The target was a C-GCAxxG-C-C family protein from Youngiibacter.

Target sequence: MSESNETNLDKMMERAEVSAKGYFREGFNCSECVFQSFLDLGLTDLPREVIALSSGFGGGIGMTRNTCGALLGAAMSVAAVKGRKDPKAKEDIKERIEELYSEGGIYSIFSSLVKEFEEKYGTVSCKEITDVYPDWHSRERKKNCQSIVGYAAALGVKYALKQI

Starting binder sequence: QPEVPEDDSLSSLTRFLNAAEAHPDLYSEEGMQRALNRFRRERRRLREAGELTRAINSQLDFVEDSFEDLIEEIRRRNQ

Folding the sequences together gives this model.
Amino acid sequence: MSESNETNLDKMMERAEVSAKGYFREGFNCSECVFQSFLDLGLTDLPREVIALSSGFGGGIGMTRNTCGALLGAAMSVAAVKGRKDPKAKEDIKERIEELYSEGGIYSIFSSLVKEFEEKYGTVSCKEITDVYPDWHSRERKKNCQSIVGYAAALGVKYALKQI
Amino acid sequence: QPEVPEDDSLSSLTRFLNAAEAHPDLYSEEGMQRALNRFRRERRRLREAGELTRAINSQLDFVEDSFEDLIEEIRRRNQ
């Protein structure tokens, strides 16, 4: 990868981080912030309405506080570029499975994304991340989650464009 | 060119804040303080109208904190 390409990646990651933090102030949920900031970059031909797929994942999937919604938004961003638009494209079932499980295949991209997030925060769980705060509406929880939203948006760009 | 708020709505003032967060060197402490004052005024109007819930208040607290943090950052940069 050339030095110019790495600089462009860094700029897009920063733009996504800044935009995602802004959307958090505008009342978007954590998954929406991350995915919308990715869609703004124009790196996918999917229609803008796919943002609707993100809404249910806020609050660790509908406030059940399971997987961090910002991480799920980053996964959607990667999927918008690297996801299988037609899972039936390979006629052979063996080839369909190999696309998922092979080294450098689809799952390895997403597991690398999740691993990097987990190395940063020690967990992927919304509950574990947010249990240290007095309640969901606390200012400090919002500030912390905004930081996570920004970081996840940058990671989504990094892994969407990563060569394996 | 720095944007100015189009109106006193919470949404317009929040977009103004976001523009300033992205390019703080283009905005003045005084301009940001005026926008925060307008935000607080609109928030008071909504509170008196009975239109604020706990979830809405939590969001608005967070936005006001963001205004204050940025104002301090701009002040620090200009010293």

All structures and changes in binding described here were computational predictions, not measurements.

Introduced into the starting binder, R38M+A55E+D69E improved the predicted affinity. In binder helix 3, A55 had only grazed target H137, whereas the longer E55 packed against it. Binder E69 preserved the salt bridge that D69 had made with target K143, and position 38 in helix 2 had no persistent target contact as either residue. The added packing at H137 was a plausible source of the gain, although no mutation was tested alone. All three were carried forward.

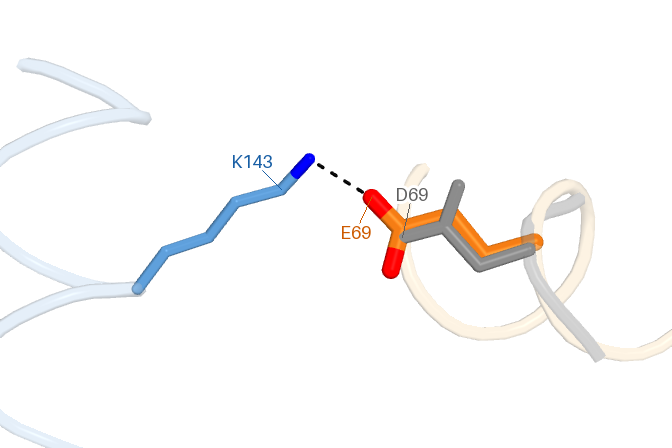
Binder mutation D69E beside target K143, with the old side chain in gray, the new one in orange and the target residue in blue. These views use one predicted model apiece and draw its polar contacts as dashes; the text counts only contacts that most of the models share.

The net result of L17V+Q59H+F62M was much poorer predicted binding. Shortening L17 in binder helix 1 nearly removed its packing against target R25. In helix 3, Q59 had hydrogen-bonded to target K142 and the backbone of F24 and R25; of these bonds, H59 retained only that to R25. Binder M62 still lay against target F24, R25 and K142 but, unlike F62, missed K143 and Q146. The mutant was set aside.

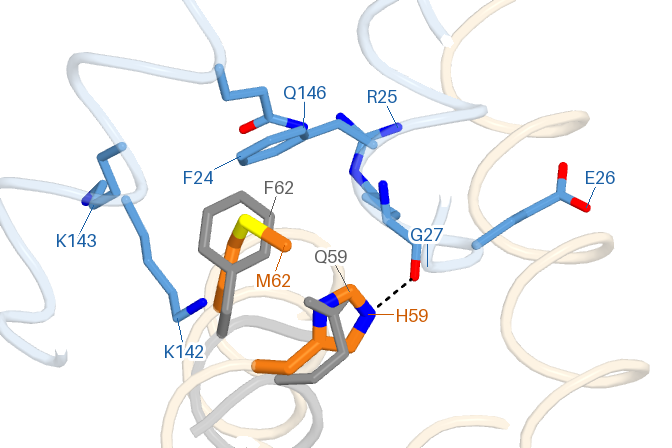
Binder mutations F62M and Q59H among target F24, R25, K142, K143 and Q146.

Applied to the best design so far, E21D+Q59N+F62M+S66D favored binding in the prediction. Binder S66 in helix 3 had scarcely reached target R25, but D66 formed salt bridges with R25 and K143 and a hydrogen bond with Q146, suggesting that a carboxylate suited this basic patch. Binder N59 kept the hydrogen bonds to target K142 and the R25 backbone, D21 kept the salt bridge to R25, and M62 this time reached every residue that F62 had. Although binder R54 lost its salt bridge to target D135, this mutant became the best design so far.

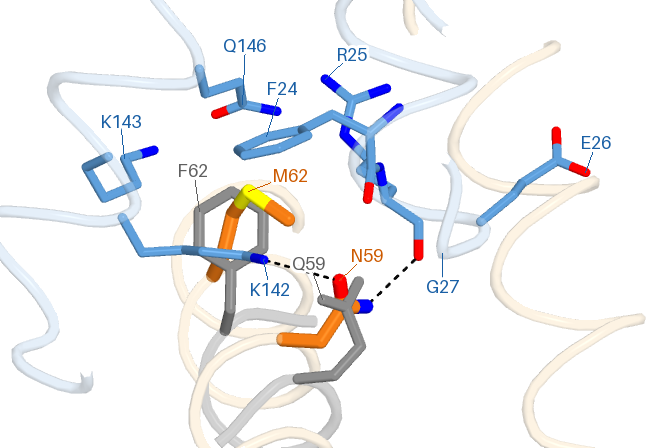
Binder mutations F62M and Q59N among target F24, R25, K142, K143 and Q146.

L17I+A22L+S58M+D66E appeared to hurt modelled binding severely. Binder M58 packed against target W136, H137 and K142 but lacked the hydroxyl through which S58 had bonded to the H137 backbone. Binder E66 lost the salt bridge to target K143, and I17 largely withdrew from target R25. The new hydrophobic contacts, including binder L22 against target V18, apparently did not compensate, and none of the mutations was kept.

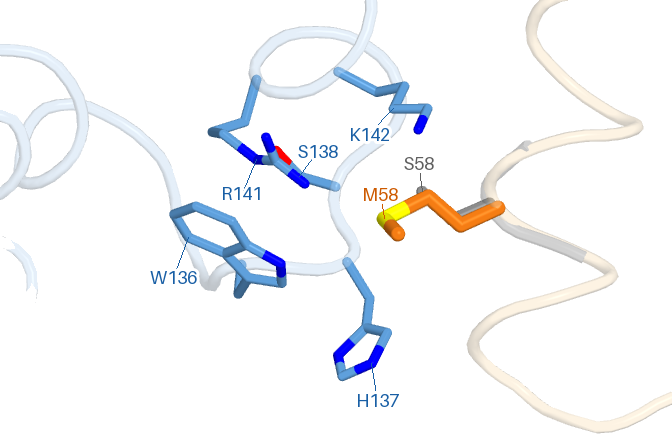
Binder mutation S58M near target W136, H137 and K142.

With L17Q+D21Y+E55Q in the binder, the predicted affinity was essentially conserved. The helix 1 positions traded roles around target R25: residue 17 went from packing to hydrogen bonding, and residue 21 from a salt bridge to packing. Arginine offers both polar groups and a flat surface, which may explain this tolerance. Binder Q55 stayed against target H137, and R54 regained its salt bridge to target D135. The best design so far was unchanged.

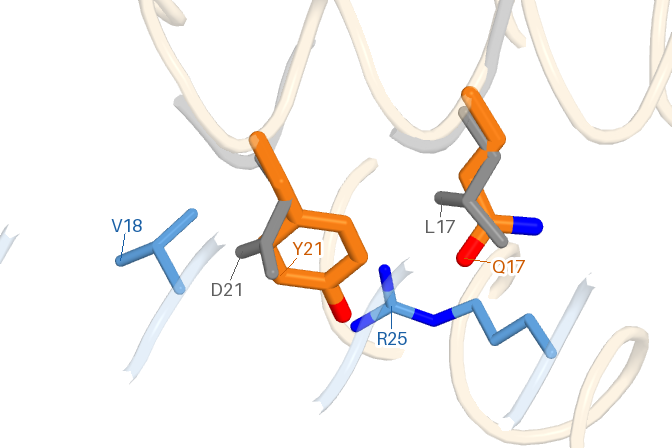
Binder mutations D21Y and L17Q near target V18 and R25.

For T14V+N18E+R54M, the outcome was far weaker predicted binding. Binder N18 in helix 1 had hydrogen-bonded to target R25, E26 and the G22 backbone. E18 replaced this network with a salt bridge to R25 and brought a negative charge close to E26. Because binder V14 and M54 maintained packing against target R25 and H137, respectively, the lost amide donor and the charge repulsion were the likeliest causes. The mutant was discarded.

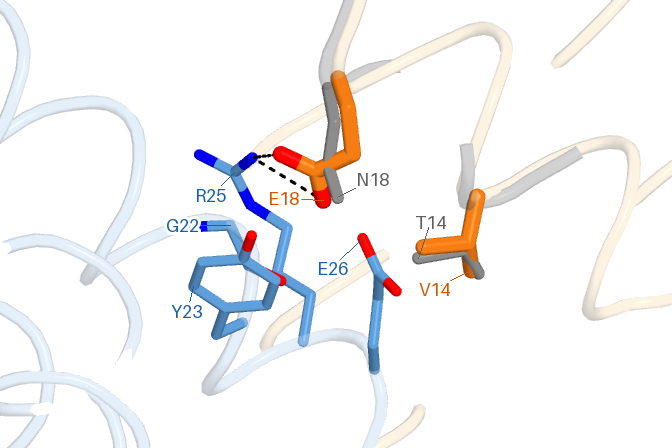
Binder mutations N18E and T14V beside target G22, Y23, R25 and E26.

Added to the best design so far, E55I+S58K+N59G strongly disfavored computed binding and was not retained. With no side chain, binder G59 lost the hydrogen bonds to target K142 and the R25 backbone. Binder I55 and K58 both rested against target H137, but the bond from S58 to its backbone was gone. A salt bridge between binder D61 and target R139 also disappeared. Packing alone seemed a poor substitute for these polar contacts.

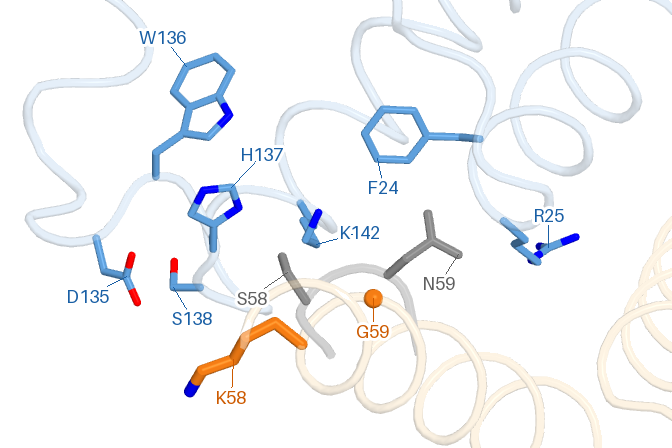
Binder mutations S58K and N59G near target F24, R25, H137 and K142.

R15W+M62E+D66E seemed to do considerable harm to predicted binding. Binder E62 gained a salt bridge to target K142 but gave up the packing of M62 against R25, K143 and Q146, suggesting that broad nonpolar contact mattered more here than charge pairing. Binder E66 held target R25 while losing K143 and Q146. In helix 1, W15 lost the marginal contact that R15 had made with target E26. These mutations were dropped.

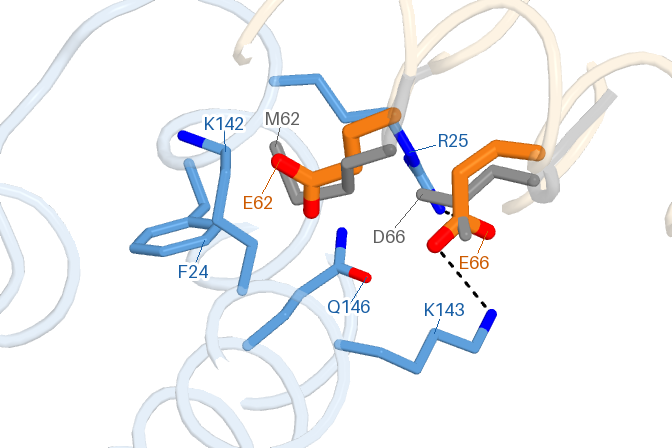
Binder mutations M62E and D66E among target F24, R25, K142, K143 and Q146.

Introducing D21W+D61W+E69Q gave about the same expected affinity. Binder W21 and W61 packed against target R25 and R139, respectively, where the aspartates had formed salt bridges, and W61 also reached K143. Binder Q69 lost the salt bridge to target K143, but binder D65 switched its own from R139 to K143. Aromatic packing and this exchange of partners may have offset the lost charges. The mutant was not adopted.

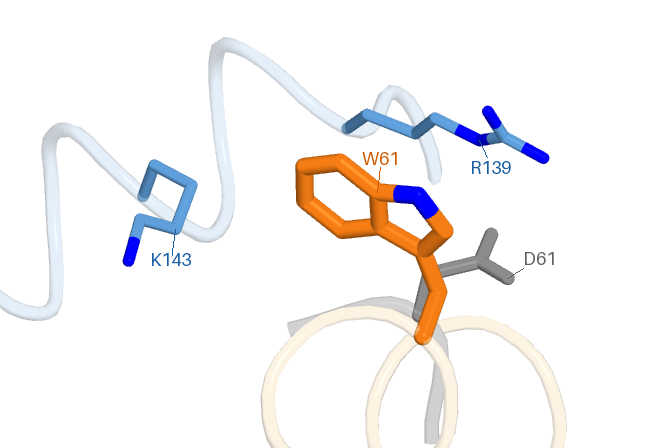
Binder mutation D61W beside target R139 and K143.

The overall effect of N18D+N59Y+D65P was a large loss of predicted binding. Like E18 earlier, binder D18 paired with target R25 but lost the bond to the G22 backbone and sat near the like-charged E26. Binder Y59 no longer hydrogen-bonded to target K142. Binder P65 gave up the salt bridge to target R139, and proline could also have strained helix 3. Any of these changes might have contributed, and none was carried forward.

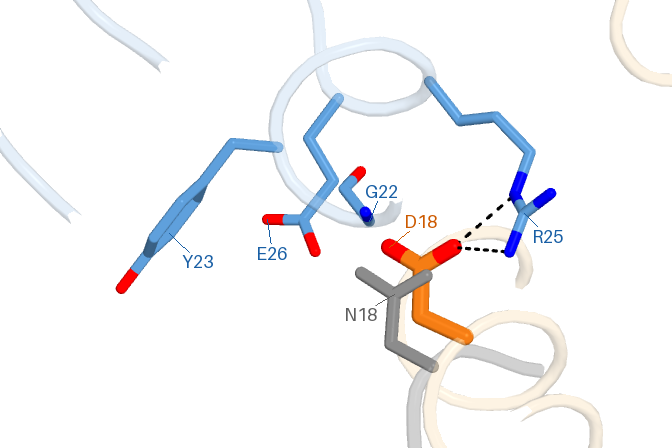
Binder mutation N18D beside target G22, Y23, R25 and E26.

In the best design so far, D21E+E55D+D65S+D66S was predicted to disfavor binding sharply. The serines removed the salt bridges from binder position 65 to target R139 and from position 66 to target R25 and K143, although S66 still hydrogen-bonded to the latter pair. Binder E21 merely packed against target R25, while D55 gained a hydrogen bond to target H137. Reduced charge pairing across the basic surface probably outweighed that gain, and the mutant was set aside.

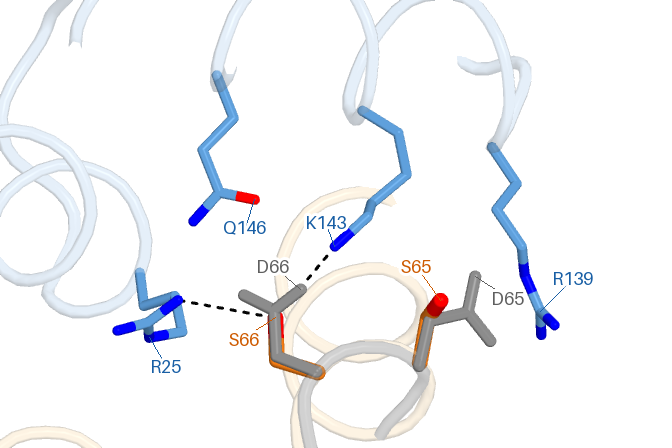
Binder mutations D66S and D65S near target R25, R139, K143 and Q146.

A22G+E55P+N59A+D66Y looked highly detrimental to modelled binding and was not kept. Binder A59 could not supply the hydrogen bonds of N59, and Y66 lay against target R25 without the salt bridges or the bond to target Q146 that D66 had made. Binder P55 still contacted target H137, whereas G22 lost a faint contact with target V18. Glycine and proline both tend to destabilize helices, which may have added to the cost.

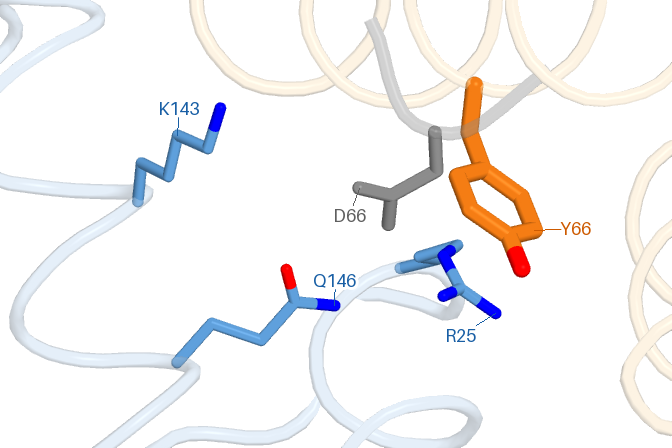
Binder mutation D66Y beside target R25, K143 and Q146.

Placed in the binder, N18D+D21E+N59V+N78R greatly compromised the predicted affinity. Binder D18 again brought a carboxylate near target E26, and V59 offered only packing against target R25 in place of the hydrogen bonds of N59. Binder E21 retained the salt bridge to target R25, and position 78 had no lasting target contact before or after. The loss of the amides at 18 and 59 was therefore the more probable explanation. The mutant was rejected.

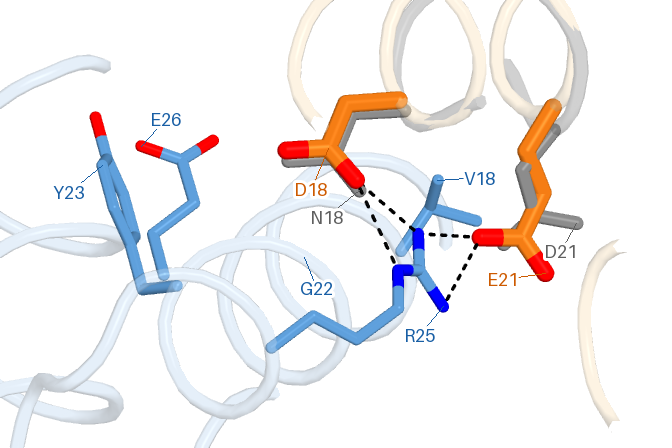
Binder mutations N18D and D21E near target V18, G22, R25 and E26.

The result for R15S+D21Y+V63T was much poorer computed binding, and it too was discarded. Beforehand, binder R15 had brushed target E26, while D21 formed a salt bridge with target R25 and V63 packed against the same arginine. The mutant could not be placed reliably on the target, so its contacts offered no explanation. Y21 had been tolerated in another combination, which pointed tentatively to R15S, V63T or an interaction among the mutations.

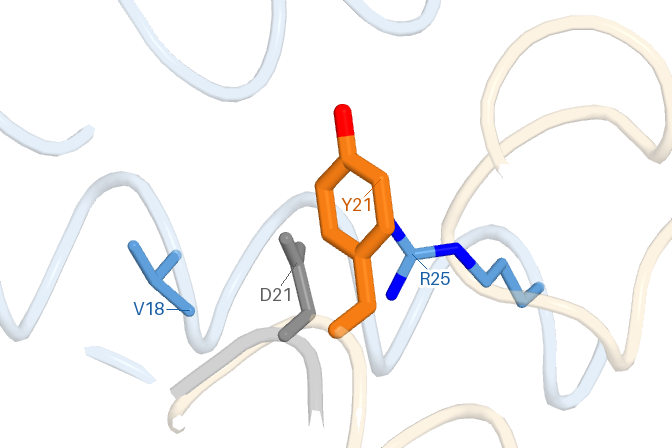
Binder mutation D21Y near target V18 and R25, with the mutant superimposed on the pose of the earlier design.

Applied to the best design so far, T14R+R54F+E55R heavily disfavored predicted binding. Binder position 14 exchanged packing against target R25 for a hydrogen bond to its backbone, while F54 and R55 both stayed against target H137. Elsewhere, binder N59 lost its packing against target K142, and D61 its salt bridge to target R139. Extra positive charge facing a basic surface may have been unfavorable, but the local contacts did not clearly account for so large a drop. These mutations were not retained.

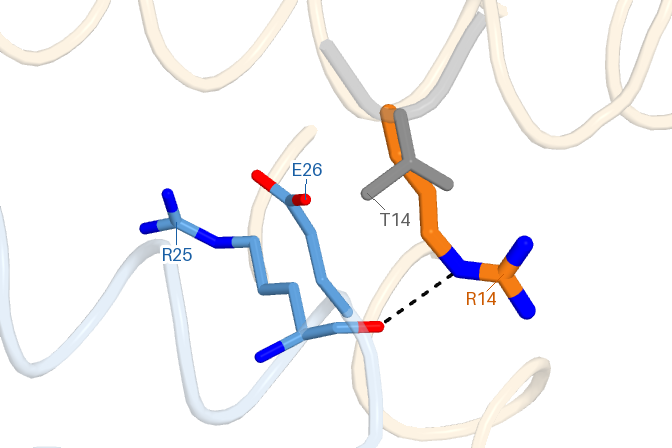
Binder mutation T14R beside target R25 and E26.

The best design overall combined R38M+A55E+D69E with E21D+Q59N+F62M+S66D. It was predicted to bind far better than the starting binder, and its interface was modelled with confidence.

Final binder sequence: QPEVPEDDSLSSLTRFLNAADAHPDLYSEEGMQRALNMFRRERRRLREAGELTREINSNLDMVEDDFEELIEEIRRRNQ

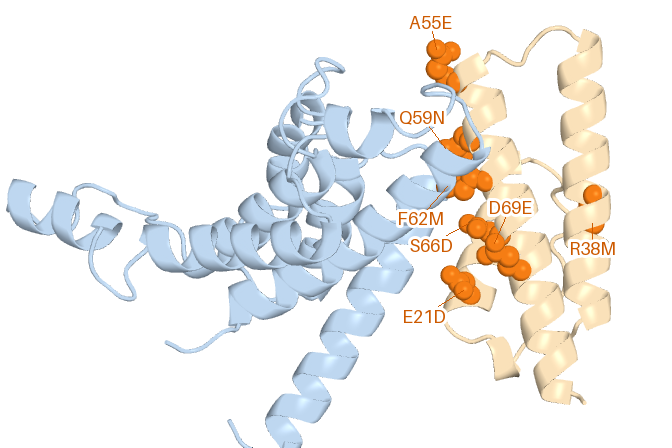
The whole final complex, with the target in pale blue, the binder in pale orange and the side chains that differ from the start as orange spheres.

Taken together, the predictions favored a binder whose helices 1 and 3 surrounded target R25, with acidic residues on helix 3 facing target R139 and K143. Because mutations were always made in groups, the preferences at single positions remained inferences. The better designs had neutral amides at binder positions 18 and 59, where N18 bonded to target R25, E26 and the G22 backbone, and N59 or Q59 linked the target R25 backbone to K142. They also had serine at 58 for the target H137 backbone, methionine or phenylalanine at 62 spanning target F24 to Q146 across the site, and L17 and V63 against target R25. Aspartate at 66 was the only residue tried there that formed salt bridges with both target R25 and K143, and it was supported by acidic residues at 65 and 69.

Binder positions 17, 21, 55, 61 and 69 accepted substitutions in some combinations, including aromatic residues at 21 and 61. The predictions disfavored combinations that put a carboxylate at 18 beside target E26, removed the amide at 59 or the hydroxyl at 58, placed glutamate at 62, replaced D66, or introduced glycine or proline into the contacting helices.